Editing a minibinder against SixA

The target is SixA, a putative phosphohistidine phosphatase from Calditerrivibrio nitroreducens: MKVYFIRHAIAMEREEWKDDDLKRPLTKDGIKKFKSFFKKISRSLKKPDLLIASEAERSIATAKIIARIYDIDYKIDNRINPGADIMQYKLLLDEMADNNINSVAIVGHEPDLSNFISFYIAETALSLKLKKGAIVYVKDKVLYGLIQPDLI

The starting binder has 72 residues: SRKGALQSRRYRIPKDTSEKVIASLIEFGKKYVVPQAKQAGQLPLNDKNYLPIARVTRLPNGIILDVDVFRL

Here is the predicted structure of the unmutated complex.
Amino acid sequence: MKVYFIRHAIAMEREEWKDDDLKRPLTKDGIKKFKSFFKKISRSLKKPDLLIASEAERSIATAKIIARIYDIDYKIDNRINPGADIMQYKLLLDEMADNNINSVAIVGHEPDLSNFISFYIAETALSLKLKKGAIVYVKDKVLYGLIQPDLI
Amino acid sequence: SRKGALQSRRYRIPKDTSEKVIASLIEFGKKYVVPQAKQAGQLPLNDKNYLPIARVTRLPNGIILDVDVFRL
């Protein structure tokens, strides 16, 4: 199964947001940068069978950008909300594999993504740097790429 | 179970989850509970004398997966 692990785009700083953290939005600049980045990589990365966001607005808004570029729908799953345990990610992926899903994109949060990816591909902790909007491409538990937005 | 365990993790699994997925979660949980606890500073990094044990409890409304760490 092919998996795109995506960190949500640039959001407002947590210190500047005084409401529910799940409602903390993307910045206008964050939206613009992610659209430009994702349009470039979407020429080479095929659309997934499923696109999953957390309940966080910053995840949903990032997924909406991806969904529009690929002309696909997205789904919300609270198991990948901020603070998710690696087992919640494993359950989600195993359910998809059991339902014969061939590819999935997941818009998640740090450090949850780095923690899960480390144990998913390496069976140990890895030091990973996922910038906002970064994409980790994994197929059959093999790392194919880490694509940072500011490197392209 | 937390009784006698150095570390414990508890997961709720939907009741309609396939046996294949349950077995996969058991294996994953047993393999990573010690590394995860070490990464969180809950166990010493340089000690390898741990025994992870998984237990599944089937309830009418769901499945409970407990993954406990004991000292060897």
């Amino acid at each position: 199964m092919k998996v795109y692990f995506i960190r949500h785009a640039i959001a407002m700083e947590r210190e500047e947001w005084k409401d529910d953290d799940l409602k903390r939005p993307l910045t206008k600049d964050g939206i613009k940068k992610f659209k430009s980045f994702f349009k470039k990589i979407s020429r080479s990365l095929k659309k997934p069978d499923l696109l999953i966001a957390s309940e966080a607005e910053r995840s949903i808004a990032t997924a909406k950008i991806i969904a529009r570029i690929y002309d696909i729908d997205y789904k919300i799953d609270n198991r990948i909300n901020p603070g998710a345990d690696i087992m919640q990610y494993k359950l989600l992926l195993d359910e998809m594999a059991d339902n014969n899903i061939n590819s999935v994109a997941i818009v998640g949060h740090e450090p949850d993504l780095s923690n899960f990816i480390s144990f998913y591909i390496a069976e140990t902790a890895l030091s990973l740097k996922l910038k906002k909007g970064a994409i980790v491409y994994v197929k059959d538990k093999v790392l194919y790429g880490l694509i940072q937005p500011d490197l392209i | 179970s937390r009784k006698g365990a150095l570390q414990s993790r508890r997961y709720r699994i939907p009741k309609d989850t396939s046996e294949k997925v349950i077995a996969s979660l058991i294996e994953f949980g047993k393999k990573y509970v010690v590394p995860q606890a070490k990464q969180a500073g809950q166990l010493p990094l340089n000690d390898k004398n741990y025994l992870p044990i998984a237990r599944v409890t089937r309830l009418p409304n769901g499945i409970i997966l407990d993954v406990d760490v004991f000292r060897l």

The target site is largely helical, with hydrophobic I86, M87, L91, F116 and F119 alongside charged D85, K90, D94, D98 and E123. The binder meets it mainly through its first helix. All structures and changes in binding here are computed, not measured. Each round edits the working design, the best binder so far.

Round 1. What does F28L + Y32I do?

Prediction: binding is much weaker. In the binder's helix, F28 lies against target I86, M87, K90, F116 and F119, and leucine no longer reaches F116. Isoleucine at 32 gives up the tyrosine's hydrogen bond to the target F119 backbone and moves toward D85 and M87. The pose shifts, suggesting that one or both rings help seat the helix.

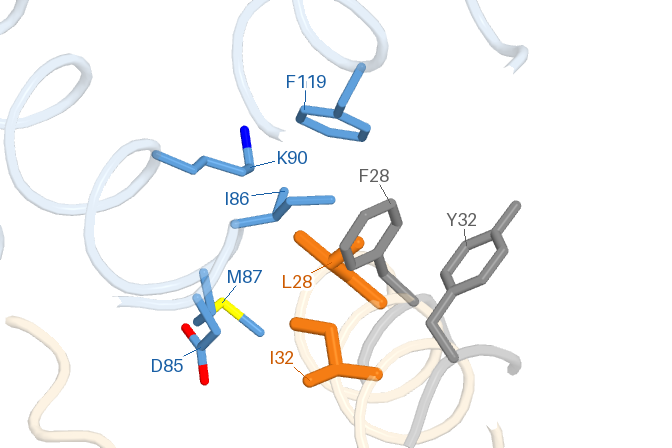
F28L + Y32I near target M87 and F119, with the old binder laid onto the new pose; old side chains are gray, new ones orange and target residues blue. Here and below, any dashes link polar atoms that lie close in one sampled model; the discussion ignores those that don't recur across predictions.

Round 2. How does Y11F + Q39M fare?

Prediction: computed binding goes down. On the binder's first strand, F11 keeps target M87 but loses D85. In the helix, M39 still touches target A125 but cannot make glutamine's hydrogen bond to N115. Either loss could matter.

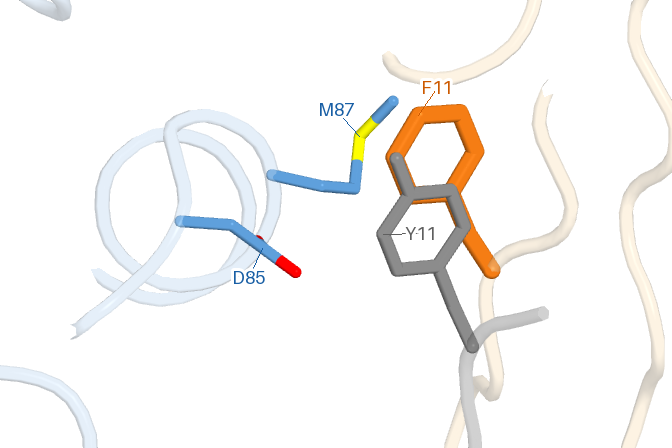
Y11F beside target D85 and M87.

Round 3. What follows from P14V + Y32F?

Prediction: affinity is much lower. Valine in the binder's loop loses proline's contact with target L91. F32 still rests on target F119 and E123, but has no hydroxyl for the backbone hydrogen bond. The cost cannot be divided between them.

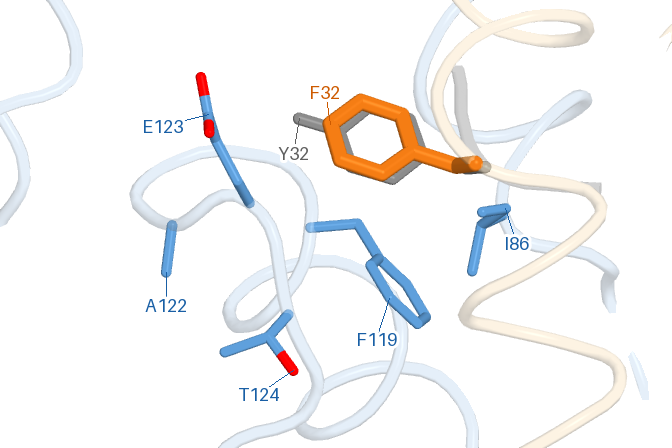
Y32F near target F119 and E123.

Round 4. What about V21N + G29F?

Prediction: the calculation strongly disfavors the pair and finds no reliable pose. In the binder's helix, V21 sits against target D94 and D98, while G29 only grazes M87. Asparagine may pack less well, or a ring may not fit where glycine was.

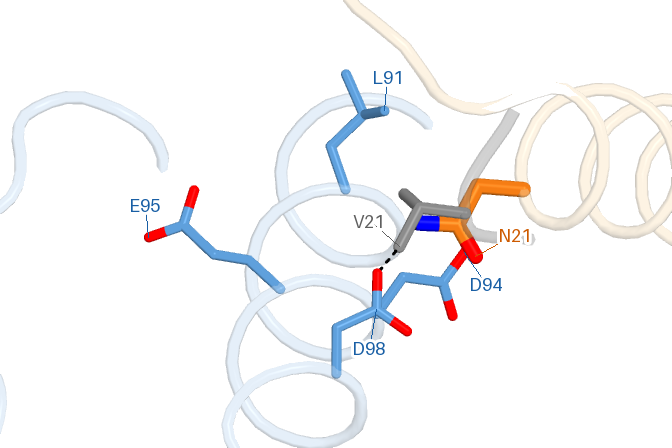
V21N near target D94 and D98.

Round 5. What happens with Y11F + P35F?

Prediction: binding is much stronger, and this becomes the working design. F11 again keeps only target M87. In the helix, P35 touched target F119, whereas F35 also reaches T124 and A125, and binder K31 now leans on F119 too. A ring offers more surface, and removing proline may steady the helix. Since Y11F also appeared in a losing pair, P35F is the likelier cause, though it is never tested alone.

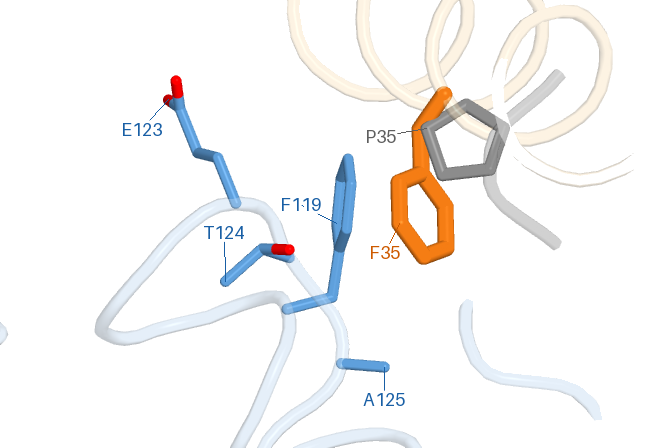
P35F beside target F119, T124 and A125.

Round 6. How does F28Q + K31Y compare?

Prediction: computed binding falls sharply, with no dependable pose. Glutamine puts a polar group where binder F28 met a largely hydrophobic patch. Tyrosine removes the charge behind binder K31's salt bridge to target E123. Either could unsettle the interface.

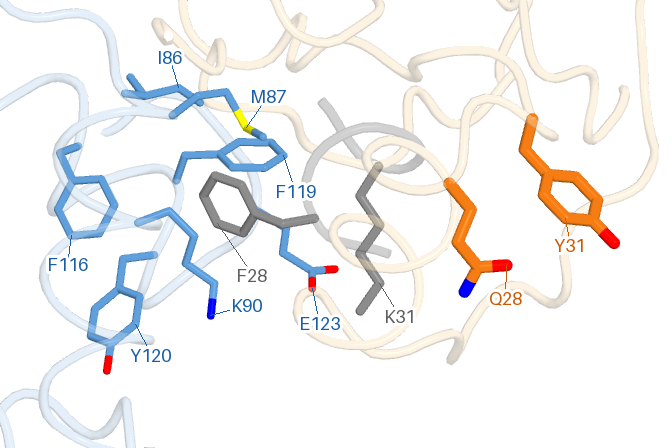
F28Q + K31Y laid onto the earlier pose, near target F116, F119 and E123.

Round 7. What comes of K31R + F35L?

Prediction: affinity is far lower. Binder R31 stays on target F119 but loses the E123 salt bridge, despite keeping a positive charge. L35 retains target F119 and T124 but not A125. Side-chain shape seems to matter even when the chemistry is similar.

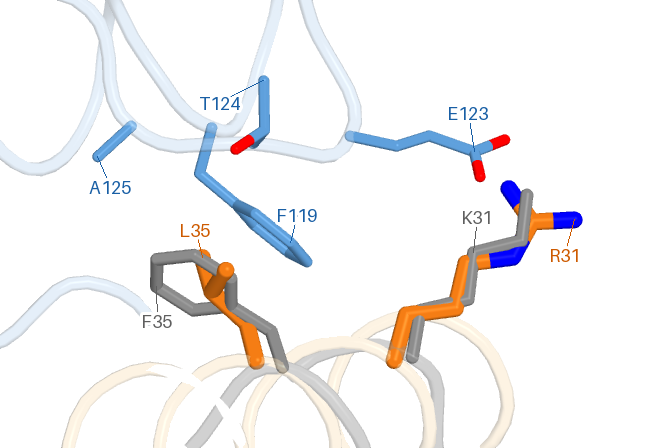
K31R + F35L near target F119, E123 and A125.

Round 8. What is the effect of L25M + F28I?

Prediction: binding is much weaker. In the helix, M25 keeps target M87 and L91 but loses K90. I28 touches only target K90, leaving the hydrophobic patch that the ring covered. Binder S18 and V21 also lose their hold around target D98, and new contacts at E123 and A125 apparently do not compensate.

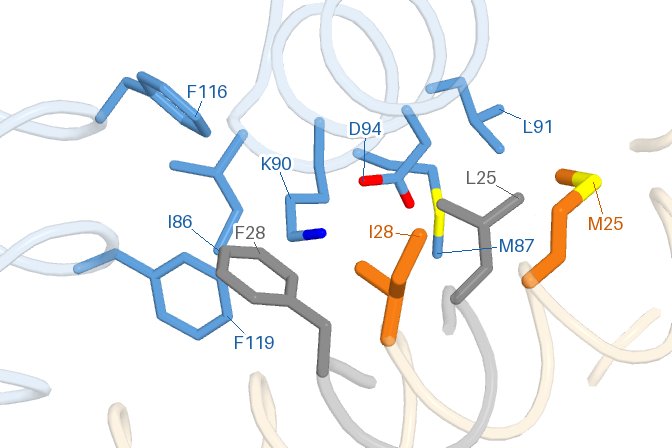
L25M + F28I near target M87, K90 and F116.

Round 9. How does R9K + K20R fare?

Prediction: the calculation favors the pair, which joins the working design. On the strand, R9 had no lasting contact, but K9 forms a salt bridge with target D85 and lies against M87. In the helix, K20 hardly reached target D98, whereas R20 forms a salt bridge with it. Both swaps keep their charge and seem to place it better.

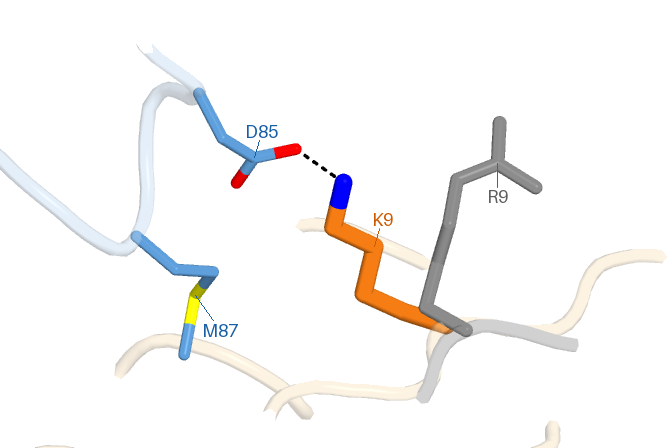
R9K beside target D85 and M87.

Round 10. What does D16K + R20K do?

Prediction: affinity is about the same, so the working design stays. Binder loop position 16 has no stable target contact with either residue. Returning to K20 gives up the bridge to target D98 at no clear cost. This hints that K9 mattered more in round 9, unless D16K masks a loss.

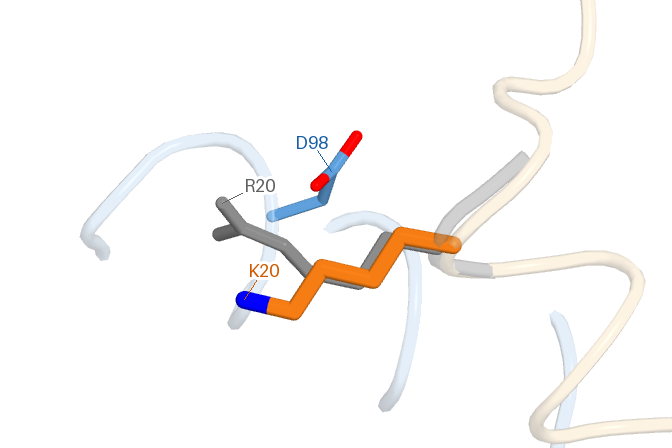
R20K beside target D98.

Round 11. What about F11W + K31I?

Prediction: computed binding drops steeply, and the pose is uncertain. Binder F11 by now nestles against target M87, Q88 and L91, where tryptophan may be too bulky. Isoleucine at 31 cannot form the salt bridge to target E123.

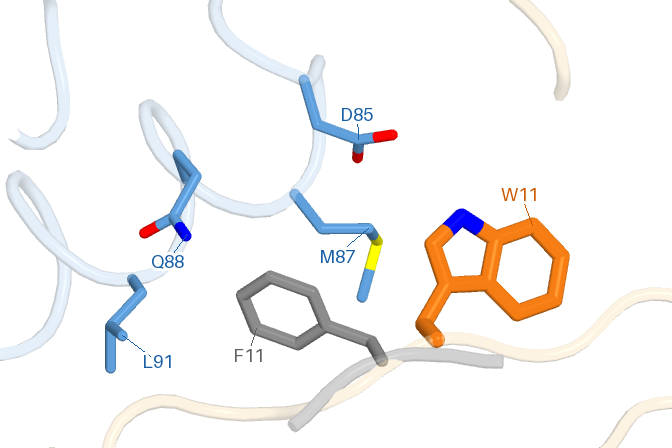
F11W laid onto the earlier pose, near target M87, Q88 and L91.

Round 12. What follows from R20Y + F28I?

Prediction: the pair is heavily disfavored by the calculation, with no trustworthy pose. Tyrosine removes the bridge to target D98, and isoleucine again replaces the ring beside target F116 and F119. Losing that bridge seemed cheap in round 10, so F28I is the stronger suspect, though tyrosine's bulk could contribute.

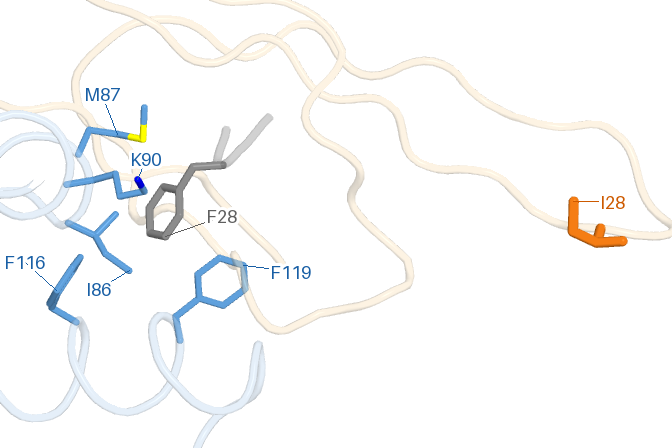
F28I laid onto the earlier pose, near target I86, F116 and F119.

Round 13. How does V21L + G29V compare?

Prediction: binding is far weaker. Binder L21 keeps target D94 but loses D98, while V29 presses on M87. Binder K9 loses target D85 and M87, and F11 loses Q88. The added bulk may push the strand away, which would fit tight spacing in round 4 as well.

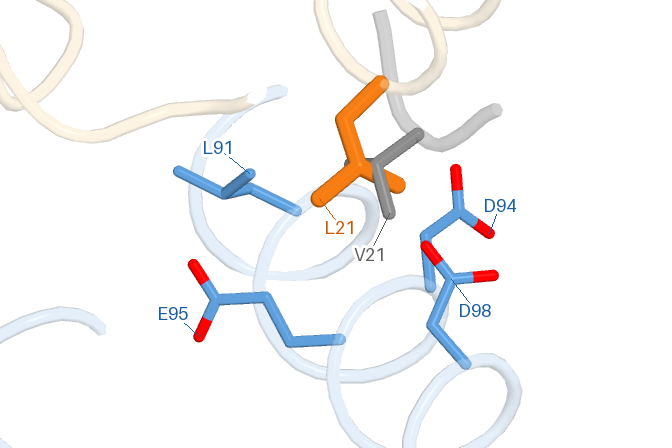
V21L near target D94 and D98.

Round 14. What happens with K9H + S24V?

Prediction: affinity is much lower, and no convincing pose emerges. Histidine is shorter than lysine and mostly uncharged, a poor substitute in the bridge to target D85. Valine lacks the hydroxyl through which S24, in the binder's helix, hydrogen-bonds to target K90 and D94.

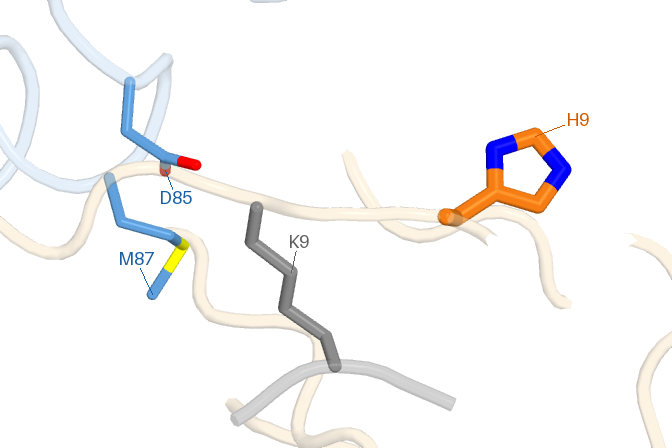
K9H laid onto the earlier pose, near target D85 and M87.

Round 15. What comes of D16K + R58K?

Prediction: computed binding is essentially unchanged, and neither edit is kept. Binder positions 16, in the loop, and 58, on the second strand, make no lasting target contact before or after.

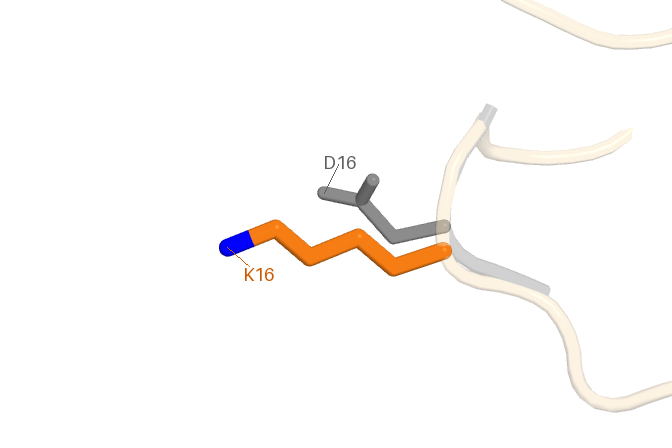
D16K, with no target residue close enough to be drawn.

Round 16. What is the effect of S24R + L25A?

Prediction: computed binding goes down a long way. Binder R24 gains a salt bridge to target D98 but loses serine's hydrogen bonds to K90 and D94. A25 keeps target M87 without reaching K90 or L91. Binder K9 also loses its contacts, and F11 loses target Q88. One new bridge apparently cannot offset these losses.

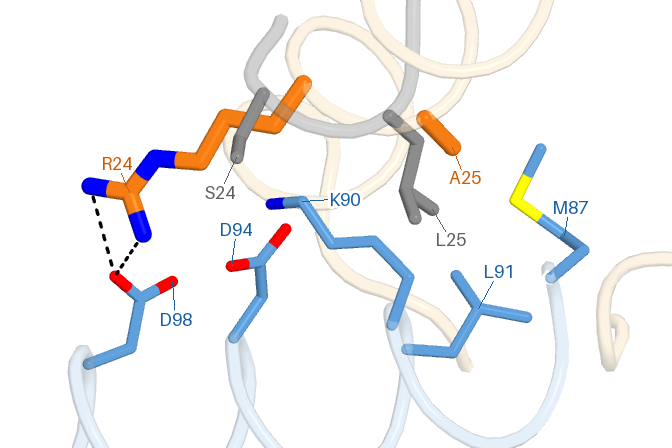
S24R + L25A near target K90, L91, D94 and D98.

The best design is that of round 9, carrying R9K + Y11F + K20R + P35F. Its modelled interface is confident, and its predicted binding is much stronger than at the start: SRKGALQSKRFRIPKDTSERVIASLIEFGKKYVVFQAKQAGQLPLNDKNYLPIARVTRLPNGIILDVDVFRL

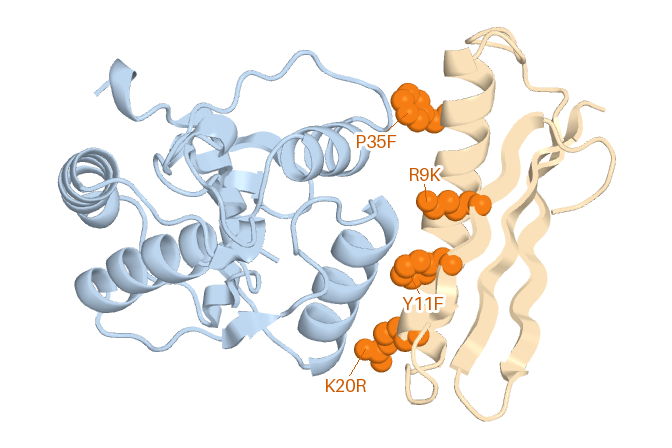
The final complex, target pale blue and binder pale orange, with side chains that differ from the start as orange spheres.

What does this target want? With the caution that edits came in pairs, the predictions favor a hydrophobic core: binder F28 over target I86, M87, F116 and F119, with Y32 and F35 also on F119, and F11, P14 and L25 around L91. At the edges they favor lysines at binder 9 and 31, facing target D85 and E123, and a small hydrogen-bonding serine at 24, facing K90 and D94. Binder 20 appears to accept arginine or lysine, and 16 and 58 tolerate the swaps tried.

The predictions argue against replacing the rings at binder 28, 32 or 35, enlarging V21 and G29 together, or giving up the salt bridge to target E123. Even similar side chains can lose contacts here, so the fit of each one appears to count as much as its charge or hydrophobicity.